Tuning an antibody Fv against a bacterial response regulator

The target is a two-component system response regulator from an Acidobacteriota bacterium, and the sequence used here may be just one domain of the protein.

Target sequence: MALMPGKAKILVIDDDDKALGIARRQLEAAGYDVITSESALKLPVIVQREKPDLVLLDVEMPALRGEHVLELSKMFDFLRNIPIVLHSAKSDEELQALVAKSSARGYIRKTANHLAFIQQIEKYVLDSTQGGA

Starting antibody, heavy and light variable domains: VH: EVQLQESGPSLVKPSQTLSLTCSVTGDSVSSDDWSWIRKFPGNKLEYMGYIFDSGSIDYHPSLKSRISITRDTSKNQYYLQLNSVTTEDTATYYCASETDLVWGAGTTVTVSS VL: DIVLTQSPATLSVTPGDSVSLSCRASQSIIFFLHWYQQKSHESPRLLIKYASTLASGIPSRFSGSGSGTDFTLSINSVETEDFGMYFCQQTISFPLTFGGGTKLEIK

The site centers on a helical stretch of the target from Ala40 to Glu50, flanked by a strand and loop on one side and by Ala63, Leu64 and the helix bearing His68, Glu71, Leu72 and Met75 on the other. Residues are numbered sequentially along each chain, not by an antibody numbering scheme.

Every structure and binding effect described here is a model's prediction, presumably a reasonable guess, and none has been measured. Each candidate is compared with the parent sequence, the best design up to that point.

The first candidate carries light-chain F31I, in CDR-L1, and is predicted to boost binding. Phe31 rests only against target His68, whereas isoleucine also reaches Ala63 and Leu64, and neighboring light-chain Ile30 gains contact with target Leu72. A compact, branched side chain may fit this largely nonpolar patch better than a flat ring. Contacts also shift elsewhere: heavy-chain Thr99 gains a hydrogen bond to target Lys42, while light-chain Thr91 loses one to the backbone of target Leu41. F31I enters the parent sequence.

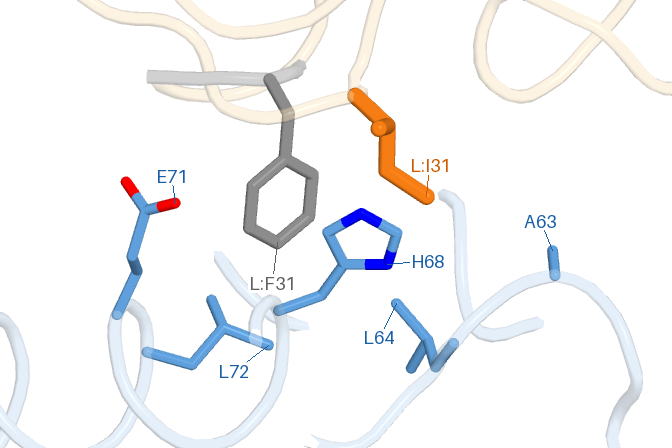
Light-chain F31I near target Ala63, Leu64, His68, Glu71 and Leu72, with the old side chain in gray, the new one in orange and target residues in blue. The close-ups each come from a single predicted structure, whose polar contacts are dashed; only those that persist from model to model count as bonds in the text.

Heavy-chain F52D + I57W with light-chain F32R + K49L is computed to be highly unfavorable. The model cannot place this antibody on the target with confidence, so there are no new contacts to read. In the parent, heavy-chain Phe52 covers target Val45, Ile46 and Arg49, and light-chain Phe32 covers Leu41, Pro44 and Leu72. Heavy-chain Ile57 bonds to target Arg49 through its backbone, and light-chain Lys49, in the framework, only grazes Leu41. Putting charges in place of both rings is a plausible cause, though no single mutation can be blamed. The parent stays.

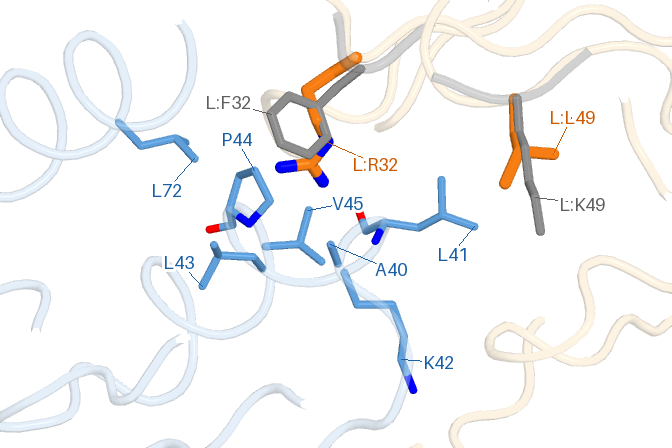
Light-chain F32R + K49L overlaid on the parent's pose, near target Leu41, Pro44, Val45 and Leu72.

For heavy-chain F52W + T99S with light-chain I30F + I31L, the predicted effect is negative. Trp52 meets the same target residues as the phenylalanine, but Ser99 drops the hydrogen bond to target Lys42. In the light chain, Phe30 keeps target Glu71 while trading His68 and Leu72 for Met75, and Leu31 retains only His68, giving up Ala63 and Leu64. Any of these losses could contribute, and together they suggest that chemically similar side chains need not fill the same space. The set is discarded.

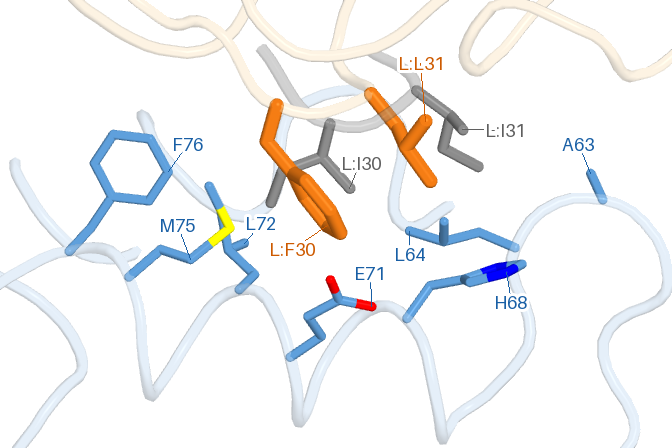
Light-chain I30F + I31L near target Ala63, Leu64, His68, Glu71, Leu72 and Met75.

Light-chain Y50N, in CDR-L2, is predicted to be harmless, with no clear gain either. The tyrosine hydrogen-bonds to the backbone of target Ala40 and Leu41 and lies against both and Ala63, while asparagine keeps only a contact with Leu41. Heavy-chain Asp33 and Thr99 also lose polar links to target Lys42. New contacts may compensate, since heavy-chain Tyr50 and Glu98 settle against Lys42 and light-chain Thr91 regains its bond to the Leu41 backbone. The parent keeps its tyrosine.

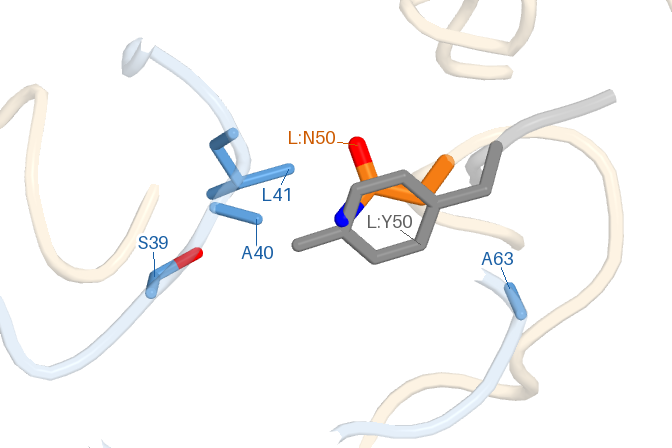
Light-chain Y50N near target Ser39, Ala40, Leu41 and Ala63.

Heavy-chain S56Y, in CDR-H2, is predicted to diminish binding sharply. The small serine sits against target Arg49, and with tyrosine there the model finds no reliable binding arrangement. A bulky ring may not fit beside the arginine, although no contacts are available to confirm this. The mutation is dropped.

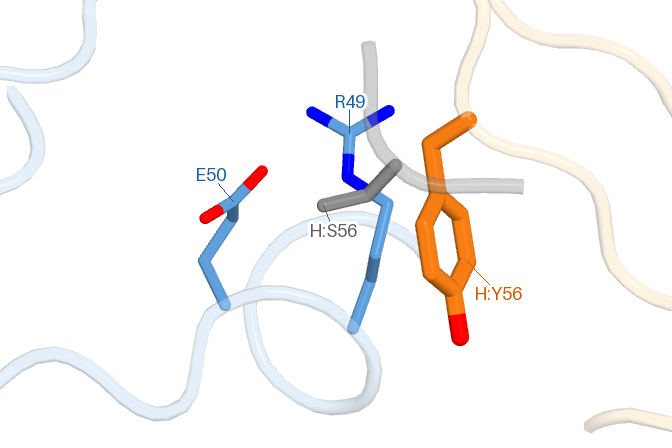
Heavy-chain S56Y near target Arg49 and Glu50.

The next candidate combines heavy-chain D53K + S56D + E98Q with light-chain Y50N, and the predicted effect is positive. Heavy-chain Asp53 has no stable partner, but the longer lysine hydrogen-bonds to the backbone of target Thr36. Heavy-chain Asp56 stays against target Arg49, now offering an opposite charge, though it also comes near the like-charged Glu50. Heavy-chain Gln98, like the glutamate before it, only brushes target Leu41 and Lys42.

Light-chain Asn50 gives up the tyrosine's hydrogen bonds and only skims target Leu41 and Ala63, while light-chain Ser28 gains a bond to Glu71. Since Y50N alone is neutral, the benefit probably involves the heavy-chain mutations, but their shares cannot be separated. All four pass into the parent sequence.

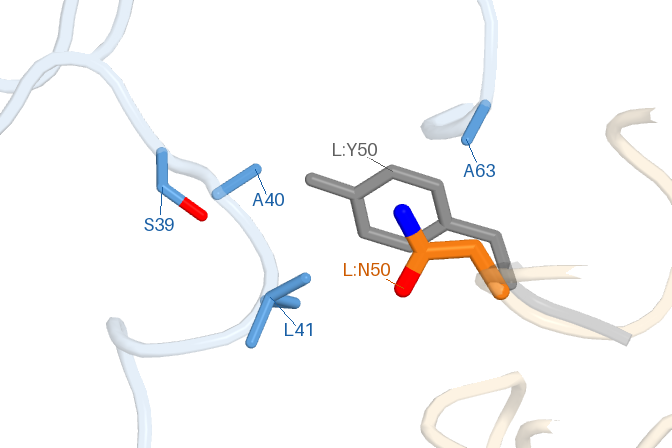
Light-chain Y50N, as part of the combination, near target Ser39, Ala40, Leu41 and Ala63.

Heavy-chain D33E + F52Y + D58S with light-chain T91S is predicted to be very harmful. In the heavy chain, Glu33 loses the aspartate's salt bridge to target Lys42, Tyr52 keeps Val45 and Arg49 but leaves Ile46, and Ser58 replaces a salt bridge to Arg49 with a glancing contact. Heavy-chain Asp32 and Thr99 lose their links to Lys42 as well. Light-chain Ser91 does more than the threonine, bonding to the backbone of target Leu41 and touching Lys42. The loss of polar partners for both basic target residues probably outweighs that gain, and the candidate is set aside.

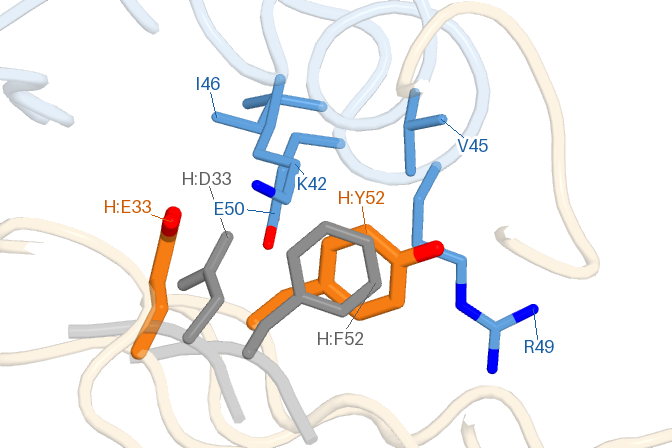
Heavy-chain F52Y + D33E near target Lys42, Val45, Ile46, Arg49 and Glu50.

Heavy-chain D32W, in CDR-H1, is computed to be strongly unfavorable. The aspartate forms a salt bridge with target Lys42, whereas tryptophan makes no lasting contact with the target. Either the missing charge or the added bulk could be responsible. Asp32 remains.

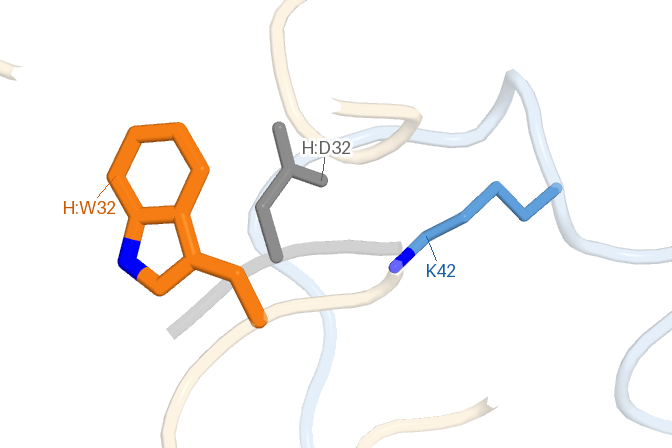
Heavy-chain D32W near target Lys42.

With heavy-chain F52V alone, the predicted effect is strongly negative. Valine still meets target Arg49 but no longer reaches Val45 or Ile46, which the phenyl ring covers. The salt bridge from heavy-chain Asp32 to target Lys42 and the hydrogen bond from heavy-chain Ser54 to Glu50 also disappear, and gains such as a bond from heavy-chain Tyr50 to Arg49 do not make up the difference. Hydrophobicity alone seems insufficient without the reach to span this face of the helix. The parent keeps Phe52.

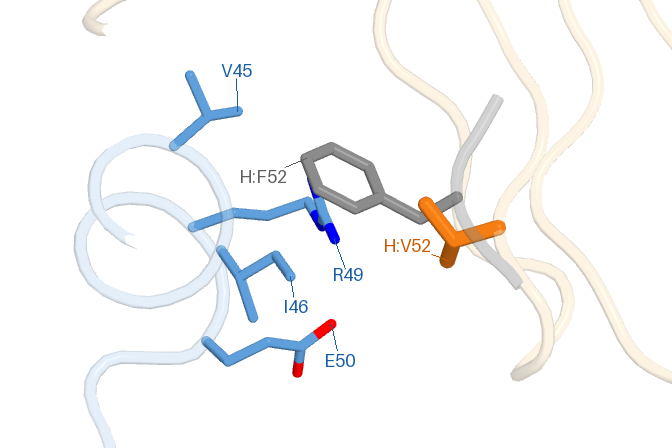
Heavy-chain F52V near target Val45, Ile46, Arg49 and Glu50.

Heavy-chain S54E, in CDR-H2, is predicted to leave binding about unchanged. It replaces the serine's hydrogen bond to target Glu50 with a negative charge close to that same acid. This looks costly on paper, and the contacts do not explain why it is tolerated. The mutation is not adopted.

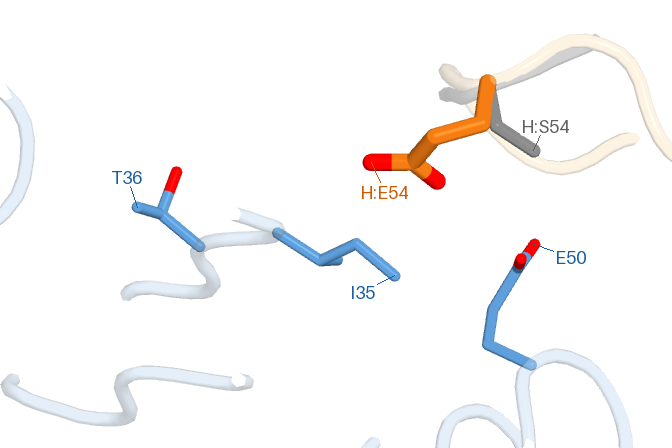
Heavy-chain S54E near target Ile35, Thr36 and Glu50.

Light-chain H34M, at the end of CDR-L1, is predicted to diminish binding. Histidine and methionine both lie against target Leu41, so the contacts offer no clear reason. The flexible methionine may reproduce the ring's shape or polarity poorly. His34 is retained.

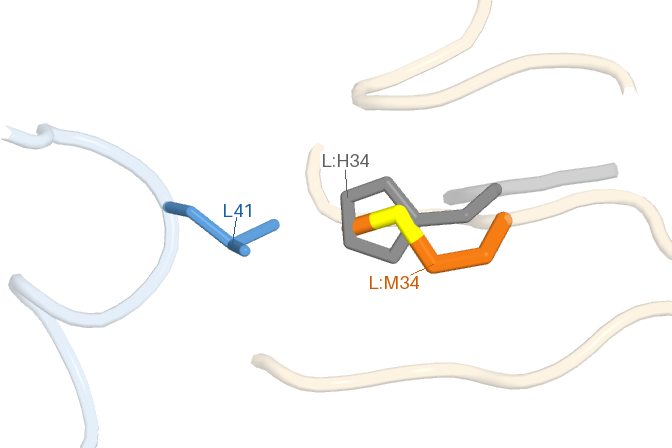
Light-chain H34M near target Leu41.

Light-chain F94M, in CDR-L3, is computed to be unfavorable. Methionine preserves the contact with target Val45, but heavy-chain Phe52 loses touch with Ile46. The ring at light-chain position 94 may therefore help organize the nonpolar cluster where the two antibody chains meet the helix. The parent is unchanged.

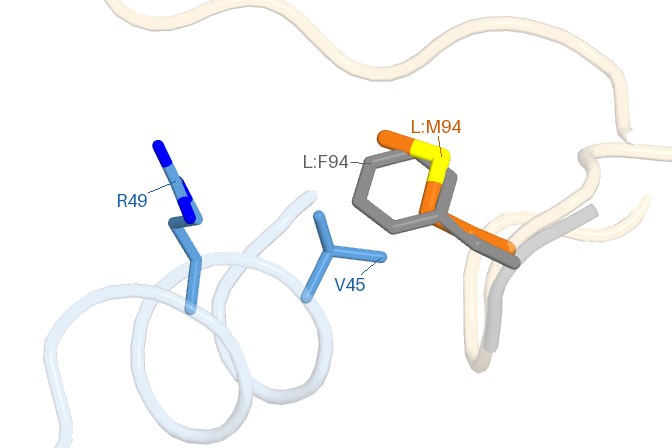
Light-chain F94M near target Val45 and Arg49.

Heavy-chain D32Q is predicted to be very harmful. Glutamine forms no persistent target contact in place of the salt bridge to Lys42. Because this modest polar side chain also fares badly, as tryptophan does, the lost negative charge is a likelier explanation than bulk. The aspartate stays.

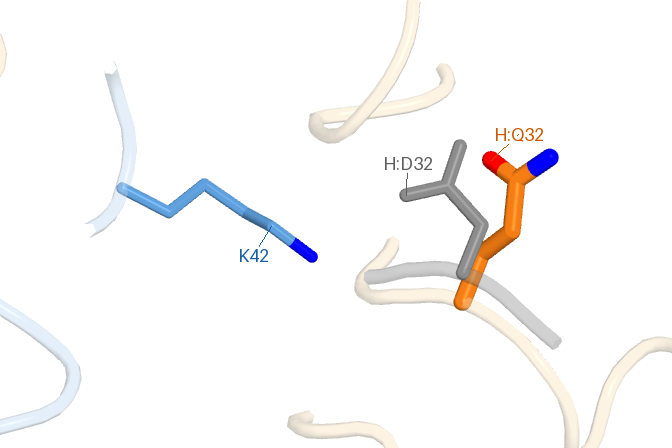
Heavy-chain D32Q near target Lys42.

Heavy-chain S54R is predicted to be helpful. Where serine only hydrogen-bonds to target Glu50, arginine forms salt bridges with target Glu50 and Asp33, bonds to the backbone of Val34 and lies along Ile35. These gains apparently outweigh its closeness to the positive target Lys9 and the loss of the bond between light-chain Ser28 and target Glu71. With glutamate neutral here, the serine's bond seems dispensable, and the benefit likely comes from a long cation reaching across to the target's strand. S54R joins the parent sequence.

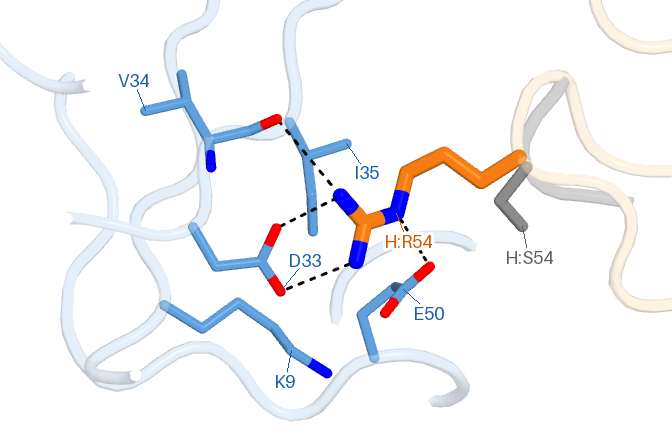
Heavy-chain S54R near target Lys9, Asp33, Val34, Ile35 and Glu50.

Light-chain F32I is predicted to diminish binding greatly. Phenylalanine nestles among target Leu41, Pro44 and Leu72, while isoleucine loses Pro44 and hardly reaches the leucines. Heavy-chain Ile57, Gln98 and Leu101 also lose contacts, with target Arg49, Lys42 and Leu41 respectively, suggesting that the ring helps seat the whole antibody. The same substitution that is predicted to help at neighboring position 31 seems to leave this patch underfilled. It is rejected.

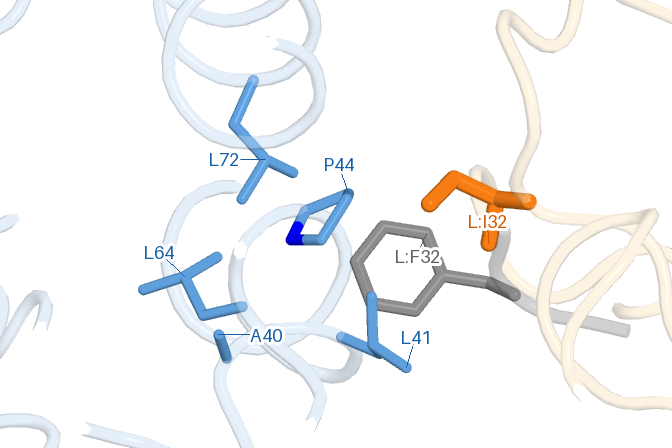
Light-chain F32I near target Ala40, Leu41, Pro44, Leu64 and Leu72.

For light-chain H34Y, the predicted effect is strongly negative. Tyrosine still touches target Leu41, as histidine does, but heavy-chain Lys53 and Arg54 lose hydrogen bonds to target Thr36 and Val34, and heavy-chain Gln98 leaves Lys42. The larger ring may nudge the antibody out of position. Taken with the methionine result, this suggests that the spot suits histidine's particular size and shape. The parent keeps His34.

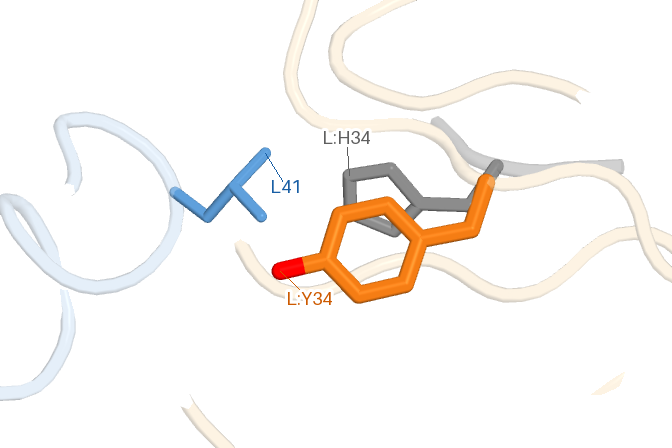
Light-chain H34Y near target Leu41.

The best design overall is therefore the one that introduces S54R. It carries heavy-chain D53K + S54R + S56D + E98Q and light-chain F31I + Y50N, and is predicted to bind far better than the starting antibody, with a confidently modelled interface.

Final sequence: VH: EVQLQESGPSLVKPSQTLSLTCSVTGDSVSSDDWSWIRKFPGNKLEYMGYIFKRGDIDYHPSLKSRISITRDTSKNQYYLQLNSVTTEDTATYYCASQTDLVWGAGTTVTVSS VL: DIVLTQSPATLSVTPGDSVSLSCRASQSIIIFLHWYQQKSHESPRLLIKNASTLASGIPSRFSGSGSGTDFTLSINSVETEDFGMYFCQQTISFPLTFGGGTKLEIK

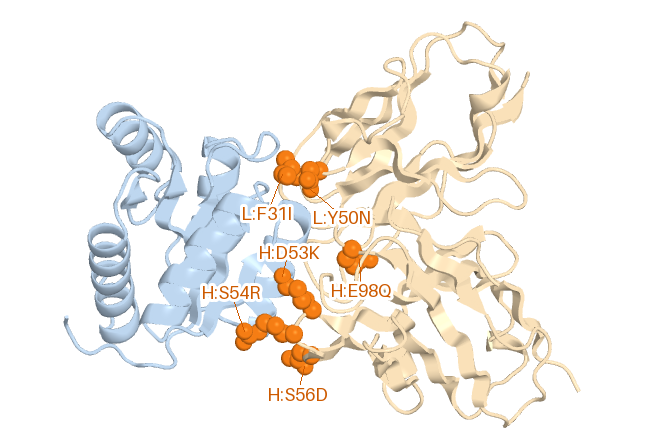
The whole final complex, with the target in pale blue, the antibody in pale orange and side chains that differ from the start as orange spheres.

Against this target, the predictions favor a closely fitted nonpolar core. Light-chain Phe32 covers target Leu41, Pro44 and Leu72, and heavy-chain Phe52 spans Val45, Ile46 and Arg49, with both positions apparently needing a ring's reach. Light-chain Phe94 against target Val45 and His34 against Leu41 are best left alone. Light-chain position 31 favors a branched isoleucine reaching target Ala63 and Leu64, while light-chain position 50 can do without its tyrosine.

Around that core, the predictions favor complementary charges. Target Lys42 wants the acid at heavy-chain position 32, supported by heavy-chain Asp33 and Thr99. Target Asp33 and Glu50 reward arginine at heavy-chain position 54. In the final model, heavy-chain Asp56 forms a salt bridge with target Arg49 and heavy-chain Lys53 bonds to Thr36, although neither mutation is tested alone. The changes to avoid, by these predictions, are shrinking the central phenylalanines, removing the charge that pairs with Lys42, replacing light-chain His34 with methionine or tyrosine, and putting a bulky ring at heavy-chain position 56.